Antibody mutations at the interface with an SCR-like protein

The target was an SCR-like protein from Trifolieae. The binding site spanned strands, a helix and adjoining loops, and the binder was an antibody Fv. All structures were modelled, and the binding outcomes were predicted from them, not measured.

Target sequence: MQKDDLINFCHQNMTLSGQCHESPSSKLHMDQSTFPLVTCFDVFNAKYGASAMTQKCTCQNLPQNKHICSCCINCVYTDGKSRC

Starting design: VH: QVQLVQSGAEVKKPGSSVKVSCKASGGTSRAVATSWVRQAPGQGLEWMGRIGTKKGETNYAQKFQGRVTITADKSTSTAYMELSSLRSEDTAVYYCARWELIFTGGYVFIVMNVWGQGTAVTVSS VL: DIQMTQSPSSLSASVGDRVTITCRASQSISYNLSWYQQKPGKAPKLLIYAASNLQSGVPSRFSGSGSGTDFTLTITSLQPEDFATYYCQQQTSNSLTFGQGTKVEIK

The two are predicted to dock like this:
């Protein structure tokens, strides 16, 4: 395993309509999309697949009834510039 | 491409129940939920409820709360809608429709883009 | 519930005409509006999502605009195959609603 593989997780964002939904079972932070049937983790897994090893997802409300999902994924799926 | 195939037409008596099936074929990694929408003859579209793909959470339109039950069987990729205490006003075509994630330039949309062919249900004496 | 009101309820137009259908929400739904086309005996077909995004495979003569409470579907050069009923639909809550529909008849 190369040393860079251990630090090669990068921030990636995706924007959705609606507001973040707080999960009743979560104790750390909101990670649920405004479509209450999916989480930010689910959105990233659907986009990038399991190989991206999605982790540390957060949800932040934006103006105009939008929100942003931010997760750490393998940098090969990103521009590589915003390390986690 | 995902296809939704529904069960065949039904003729029912008032007071009975009907259960319509909706089988999905094709890749589903982007699937979020399945909705049921009905349309009475000459009328518009009316949303009845939905079931989430991952956890099976249901959400029903208030008009149908207490009469509609939506379920799914993941092993067969089939969703079901059961409507009880049928009345003549329930005569309609019943559609299933799938909600999917669409990814465009860093944006994500959740859209109802795949529809079944419809199941005609006639309620008559 | 959020009520969706379409205007007009029906219209008649010639091939080549520009057709405009409006949809008004009873409260702000931001950009969370879809447009569907339904031909007789067929399931609805998604045309526009998130107010202005054209679904794959839909002809470019269809376009959508608006935000908040007022939305418009435009067909810039009506074709014979555009004879159909058009529905708007909001998706911002657990209670989804459709407009009552606009029937487009071609002379």
């Amino acid at each position: 395993m190369q040393k860079d593989d251990l630090i090669n997780f990068c921030h990636q964002n995706m924007t959705l309509s609606g507001q973040c939904h707080e999960s009743p079972s979560s104790k750390l932070h909101m990670d649920q999309s405004t479509f209450p049937l999916v989480t930010c983790f689910d959105v990233f897994n659907a986009k990038y697949g399991a190989s991206a090893m999605t982790q540390k997802c957060t949800c932040q409300n934006l103006p105009q009834n939008k929100h942003i999902c931010s997760c750490c994924i393998n940098c090969v799926y990103t521009d590589g510039k915003s390390r986690c | 491409q995902v296809q939704l195939v529904q069960s065949g037409a039904e003729v029912k008596k008032p007071g009975s129940s009907v259960k319509v099936s909706c089988k999905a074929s094709g890749g589903t990694s982007r699937a979020v939920a399945t909705s049921w929408v009905r349309q009475a003859p000459g009328q518009g579209l009316e949303w009845m409820g939905r079931i989430g793909t991952k956890k099976g959470e249901t959400n029903y339109a208030q008009k149908f709360q207490g009469r509609v039950t939506i379920t799914a069987d993941k092993s067969t990729s089939t969703a079901y809608m059961e409507l009880s205490s049928l009345r003549s006003e329930d005569t309609a075509v019943y559609y299933c429709a799938r909600w999917e994630l669409i990814f465009t330039g860093g944006y994500v949309f959740i859209v109802m883009n795949v529809w079944g062919q419809g199941t005609a249900v006639t309620v008559s004496s | 519930d959020i009520q969706m009101t379409q205007s007009p309820s029906s219209l008649s137009a010639s091939v080549g005409d520009r057709v405009t259908i409006t949809c008004r929400a009873s409260q702000s739904i931001s950009y969370n509006l879809s447009w569907y086309q339904q031909k007789p005996g067929k399931a609805p077909k998604l045309l526009i999502y998130a107010a202005s995004n054209l679904q794959s495979g839909v002809p470019s003569r269809f376009s959508g605009s608006g935000s908040g409470t007022d939305f418009t579907l435009t067909i810039t050069s009506l074709q014979p195959e555009d004879f159909a009923t058009y529905y708007c639909q909001q998706q911002t809550s657990n209670s989804l609603t459709f407009g009552q529909g606009t029937k487009v008849e071609i002379k």

Residues are numbered sequentially along each chain. The site comprised target Q12 to S17 and K66 in strands; D42, V43 and A46 to Y48 in the helix; and Q32, T34 to V38, Q64 and N65 in loops.

In the starting design, heavy-chain F103 of CDR-H3 lay against target M14, V43, A46 and K47, and heavy-chain V108 against target M14, L16 and V43. Heavy-chain G106 and V108 formed backbone-to-backbone hydrogen bonds with target T15, on which heavy-chain Y107 rested. Heavy-chain V32, R50 and K54 met target V38, F35 and D42, respectively, and light-chain N32 hydrogen-bonded to target S17. Each step was made on the running best, initially this design.

1. With heavy-chain R50E, predicted binding deteriorated sharply relative to the running best. The CDR-H2 arginine had rested on target F35, whereas the variant could not be placed reliably. Arginine can stack on an aromatic ring, an interaction that the shorter, negatively charged glutamate probably could not replace.

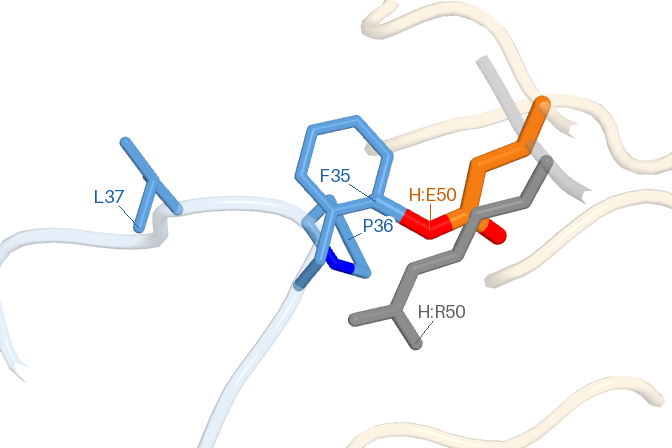
Heavy-chain R50E beside target F35, P36 and L37, with the old side chain in gray, the new one in orange and target residues in blue. Dashes in these pictures mark polar contacts in a single prediction; the discussion ignores those that don't recur across predictions.

2. Light-chain Y31T had essentially no effect on modelled binding and was not kept. The CDR-L1 tyrosine had only grazed target Q64, and threonine made no persistent contact, so there was apparently little to lose.

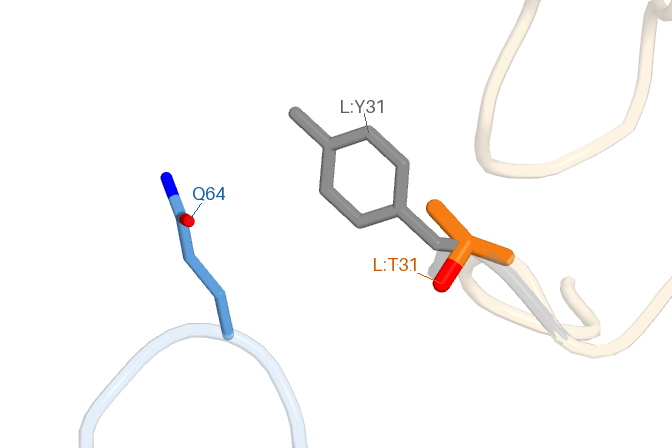
Light-chain Y31T beside target Q64.

3. With heavy-chain I110V, the target was expected to be held more weakly. This CDR-H3 isoleucine had brushed target V38, while the smaller valine settled against target F35. These contacts did not explain the decline, and isoleucine was retained.

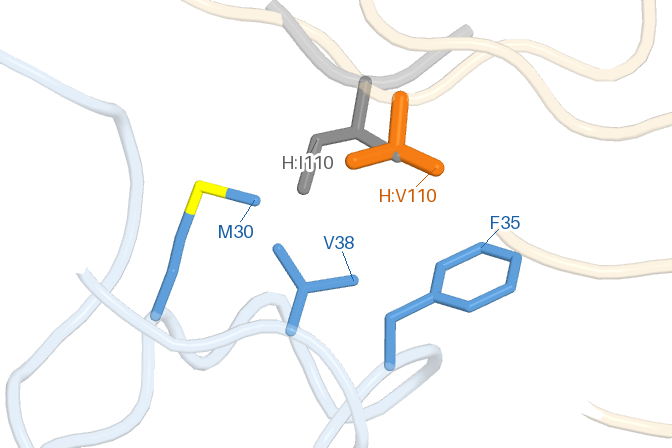
Heavy-chain I110V with target M30, F35 and V38.

4. Incorporating heavy-chain F103W greatly reduced predicted affinity. Phenylalanine had bridged target M14 on the strand and V43, A46 and K47 on the helix; with tryptophan, no dependable binding arrangement emerged. The larger indole probably did not fit this largely nonpolar junction, and the mutation was discarded.

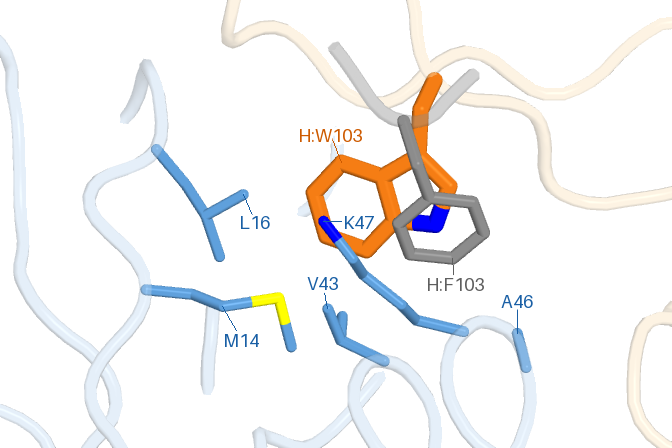
Heavy-chain F103W among target M14, L16, V43, A46 and K47.

5. For heavy-chain R50Y/F103W/Y107H, computed binding fell far below that of the running best. The original residues had engaged target F35, the strand–helix junction and T15, respectively, and the variant's position on the target was uncertain. F103W had been damaging alone and may have sufficed here, leaving the effects of the other mutations unknown.

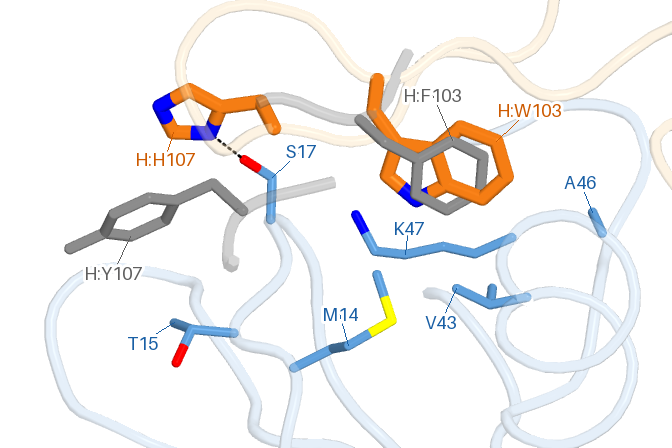
Heavy-chain F103W/Y107H with target M14, T15, S17, V43, A46 and K47.

6. Heavy-chain K54Y/W99I with light-chain N32S was predicted to be unfavorable and was dropped. Heavy-chain K54 had lain against target D42 and light-chain N32 had hydrogen-bonded to target S17, while heavy-chain W99 in CDR-H3 had no stable target contact. The variant yielded no trustworthy complex. Removing a positive charge near the aspartate, shortening a hydrogen-bonding side chain or disturbing CDR-H3 could each have contributed.

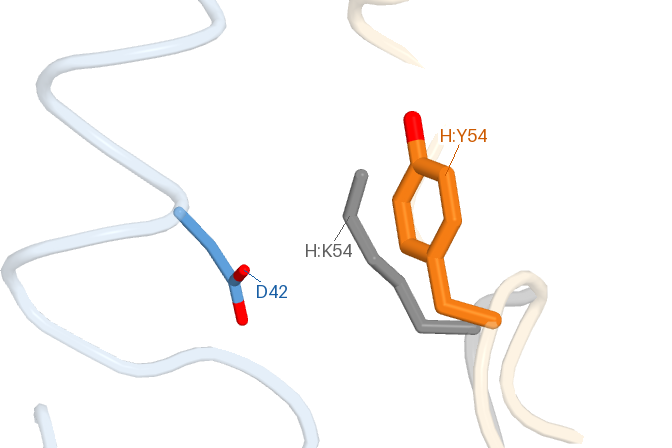
Heavy-chain K54Y beside target D42, with the variant laid onto the earlier design's pose.

7. With heavy-chain G52S/L101F/I110Y, a weaker hold on the target was predicted. In CDR-H2, the new serine brushed target S33, where glycine had made no lasting contact. In CDR-H3, heavy-chain F101 pressed against target V38, D42, V43 and A46, whereas leucine had only skimmed V43 and A46. Heavy-chain Y110 replaced a marginal contact with target V38 by packing against M30, F35 and V38 and hydrogen-bonding to the P36 backbone. However, the antibody sat differently, suggesting that the added bulk displaced the original fit. None of these mutations was kept.

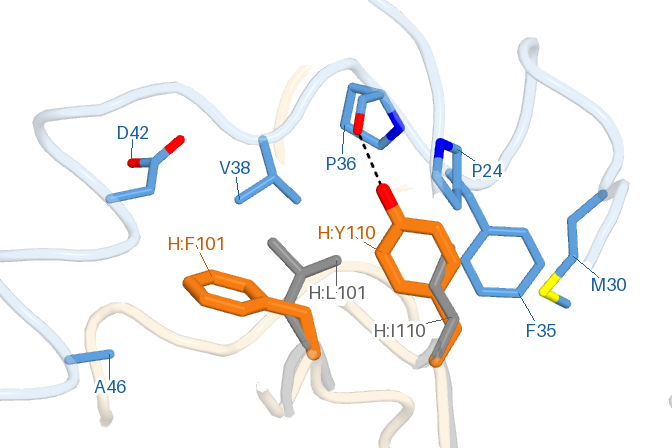
Heavy-chain L101F/I110Y with target P24, M30, F35, P36, V38, D42 and A46, with the old binder laid onto the new pose.

8. Incorporating light-chain Y31A did not appreciably alter predicted affinity. Like threonine, alanine gave up the faint contact with target Q64, again suggesting that the ring contributed little in this design. Tyrosine remained in place.

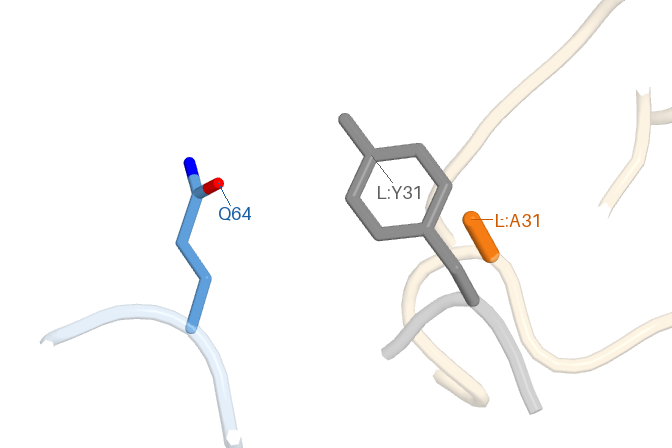
Light-chain Y31A beside target Q64.

9. With light-chain S30Y, predicted binding improved, and the variant became the running best. The CDR-L1 serine had scarcely reached target Q64 and N65, whereas tyrosine packed against both. Its ring probably supplied the missing reach, offering a flat surface to these amide-bearing residues while its hydroxyl suited the polar surroundings.

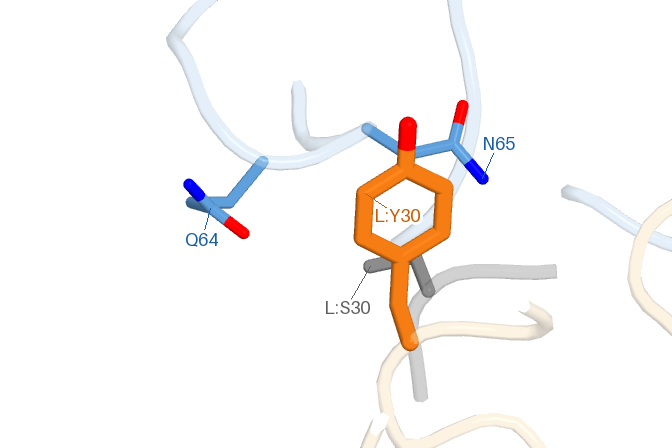
Light-chain S30Y beside target Q64 and N65.

10. Heavy-chain F103G/G106S with light-chain Q91N was strongly unfavorable for computed binding and was rejected. Heavy-chain F103 had occupied the strand–helix junction, heavy-chain G106 had bonded to the target T15 backbone, and light-chain Q91 in CDR-L3 had rested on target T34. No convincing placement was found for the variant. Loss of the phenyl ring was a plausible cause, but it was not tested alone.

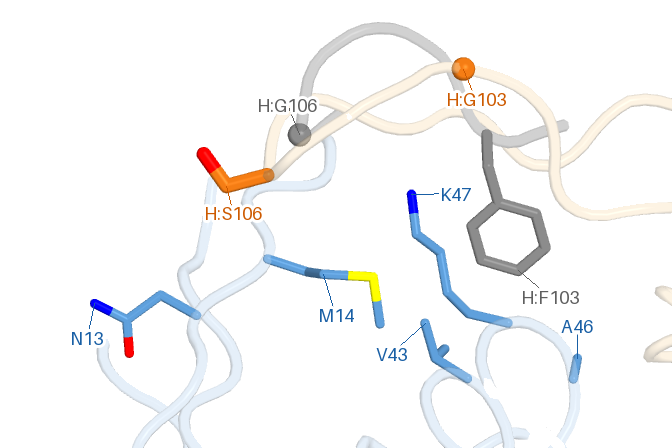
Heavy-chain F103G/G106S with target N13, M14, V43, A46 and K47.

11. With heavy-chain E57S, the target was expected to be held about equally tightly. The CDR-H2 glutamate had leaned on target L37, while serine just reached target P36. An acidic side chain is a poor partner for leucine, so the lost contact was probably worth little. The running best was unchanged.

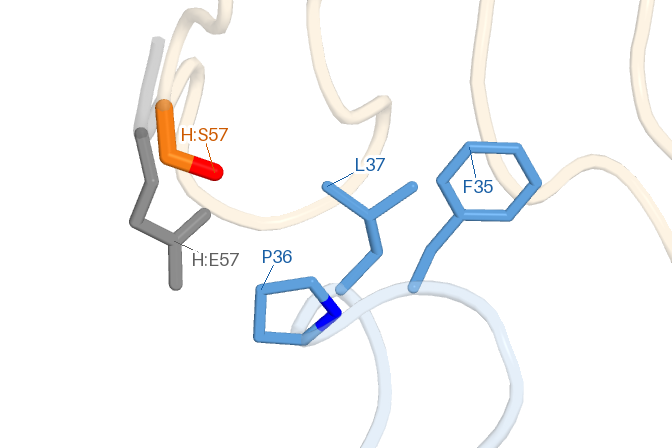
Heavy-chain E57S beside target F35, P36 and L37.

12. Incorporating light-chain Y30D reduced predicted affinity. Aspartate hydrogen-bonded to target N65 but gave up tyrosine's packing against Q64 and N65. Together with the earlier serine, this suggested that covering the loop mattered more than offering it a small polar group. Tyrosine was retained.

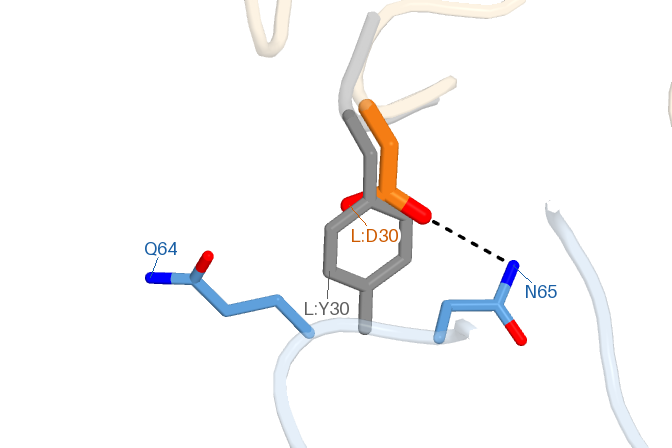
Light-chain Y30D beside target Q64 and N65.

13. For heavy-chain V32W, modelled binding deteriorated greatly relative to the running best. The CDR-H1 valine had sat against target V38; tryptophan spread across P36, L37, V38 and D42, and the antibody shifted. Heavy-chain E57 and I110 gained contacts with target P36 and T34, respectively. However, heavy-chain K54 left target D42, heavy-chain G106 lost its backbone bond to target T15, and light-chain Y30 left target Q64. The bulky ring appeared to gain local contact at the expense of the wider interface.

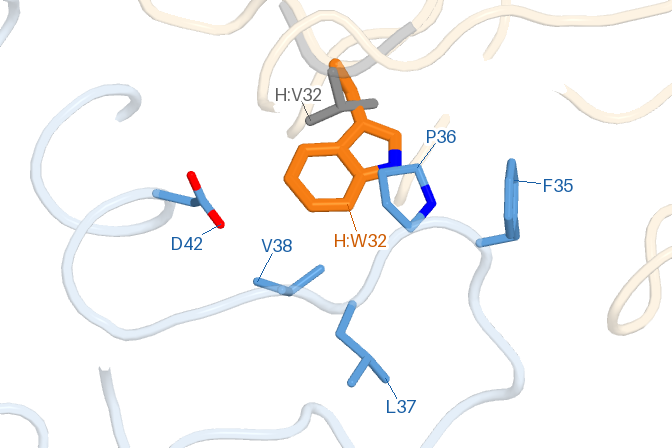
Heavy-chain V32W with target F35, P36, L37, V38 and D42, with the old binder laid onto the new pose.

14. Light-chain N94M had no clear effect on predicted binding and was not kept. The CDR-L3 asparagine had skirted target S33, T34 and P36, and methionine only grazed F35. Neither seemed close enough for its polarity to matter.

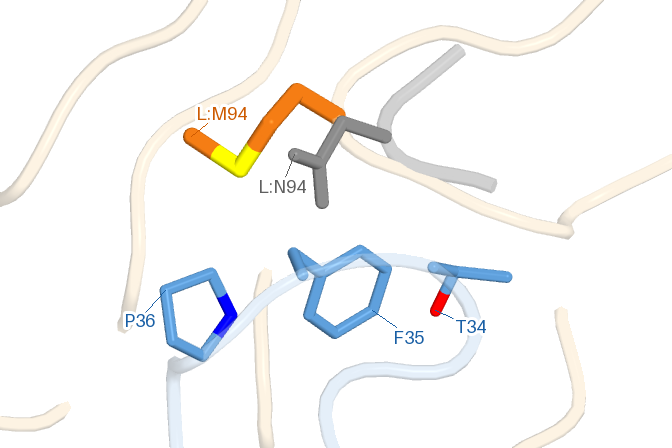
Light-chain N94M beside target T34, F35 and P36.

15. With light-chain T92Y, the target was expected to be held more tightly. The CDR-L3 threonine had made a glancing contact with target S33, whereas tyrosine lay against target N65. The ring probably extended the coverage of the loop already engaged by light-chain Y30. This variant became the running best.

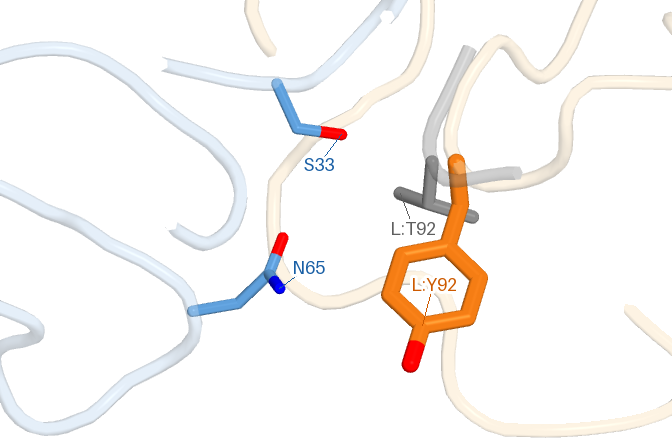
Light-chain T92Y with target S33 and N65.

16. Incorporating heavy-chain E57K/T104L/G106L boosted predicted affinity, and all three mutations were carried forward. Heavy-chain K57 rested on target P36, where glutamate in the running best had only brushed P36 and L37. Heavy-chain L106 preserved the backbone bond to target T15 and added packing against Q12 and M14, while neither residue at heavy-chain position 104 made persistent contact. Elsewhere, heavy-chain L101 closed onto target V43, and the heavy-chain G105 backbone hydrogen-bonded to target K47. Added nonpolar contact along the strand was a plausible contributor, although no mutation was isolated.

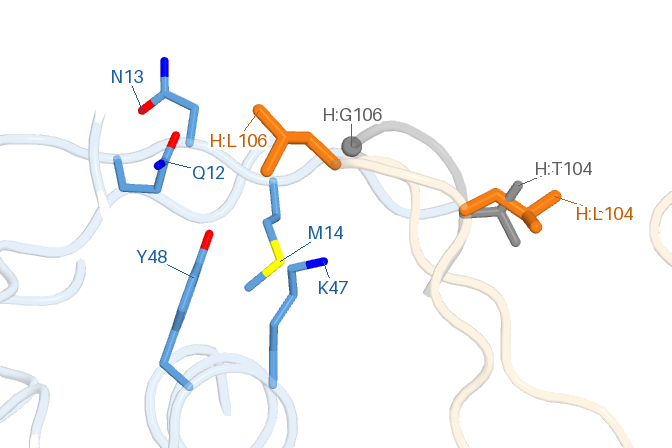
Heavy-chain T104L/G106L with target Q12, N13, M14, K47 and Y48.

17. With heavy-chain K55Y, predicted binding remained about level with the running best. The CDR-H2 lysine had no stable contact, whereas tyrosine lay against target T39 and D42 and hydrogen-bonded to D42. Why these additions brought no benefit was unclear, and the mutation was not adopted.

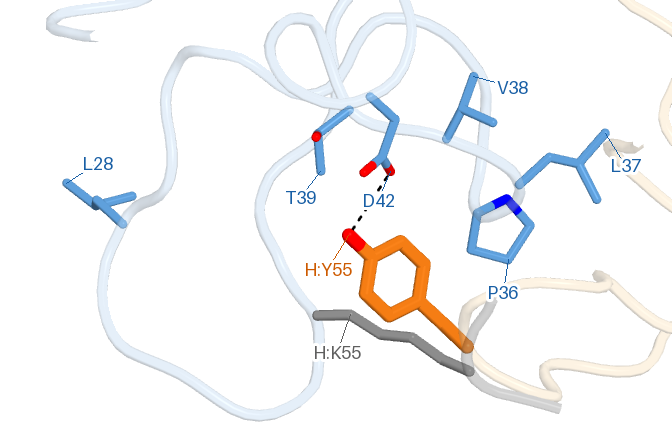
Heavy-chain K55Y with target L28, P36, L37, V38, T39 and D42.

18. Heavy-chain R50K/V108I with light-chain S93D was predicted to be highly unfavorable and was discarded. Heavy-chain K50 kept arginine's contact with target F35, lost L37 and bonded to the T34 backbone. Heavy-chain I108 kept target L16 and V43 and reached L28, but lost M14 and the backbone bond to T15. Light-chain D93 in CDR-L3 grazed target T34, where serine had made no lasting contact. The antibody shifted, bringing heavy-chain S29, R30 and A33 to target N45, A46 and F35, respectively, while separating heavy-chain V32, G105 and L106 from target V38, K47 and Q12. Disrupted pairing with the strand may have driven the loss, but no single mutation could be blamed.

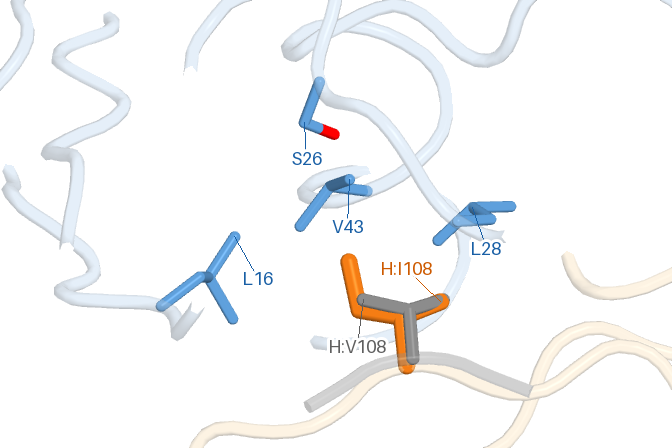
Heavy-chain V108I with target L16, S26, L28 and V43, with the old binder laid onto the new pose.

The best design overall came from step 16 and carried heavy-chain E57K/T104L/G106L and light-chain S30Y/T92Y. Its predicted binding was far better than that of the starting design, and its interface was modelled with confidence.

Final design: VH: QVQLVQSGAEVKKPGSSVKVSCKASGGTSRAVATSWVRQAPGQGLEWMGRIGTKKGKTNYAQKFQGRVTITADKSTSTAYMELSSLRSEDTAVYYCARWELIFLGLYVFIVMNVWGQGTAVTVSS VL: DIQMTQSPSSLSASVGDRVTITCRASQSIYYNLSWYQQKPGKAPKLLIYAASNLQSGVPSRFSGSGSGTDFTLTITSLQPEDFATYYCQQQYSNSLTFGQGTKVEIK

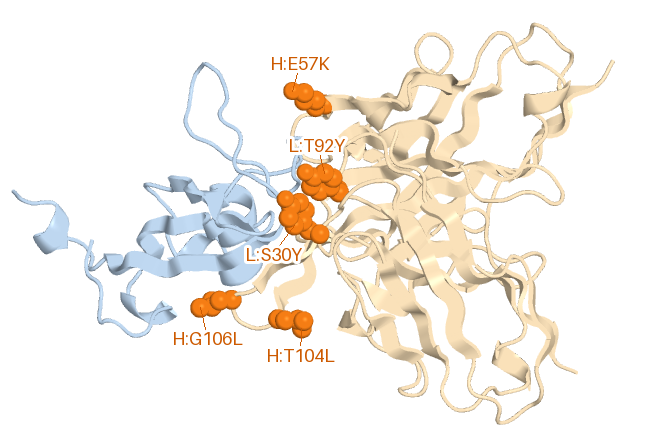
The final complex, with the target in pale blue, the binder in pale orange and side chains that differ from the start as orange spheres.

Overall, the predictions favored a CDR-H3 that paired with the backbone of target T15 and covered the nonpolar surface around M14, L16 and V43. This meant phenylalanine at heavy-chain position 103, supported by aliphatic heavy-chain L101, L106 and V108, although those positions were varied only in combinations. The clearest individual gains came from tyrosines at light-chain positions 30 and 92, against the target Q64–N65 loop.

Along target F35 to V38, the predictions favored arginine at heavy-chain position 50 and a compact valine at heavy-chain position 32, accompanied by heavy-chain K57 on target P36 and heavy-chain N59 on target F35. In the final model, heavy-chain K54 also formed a salt bridge with target D42, light-chain N32 hydrogen-bonded to target S17, and light-chain Y31 rested on target S17 and K66.

The predictions disfavored tryptophan at heavy-chain position 32 or 103, acidic replacements at heavy-chain position 50 or light-chain position 30, and trimming heavy-chain I110 to valine. Extra contacts did not guarantee better predicted binding, and variants that gained them while repositioning the antibody fared worse.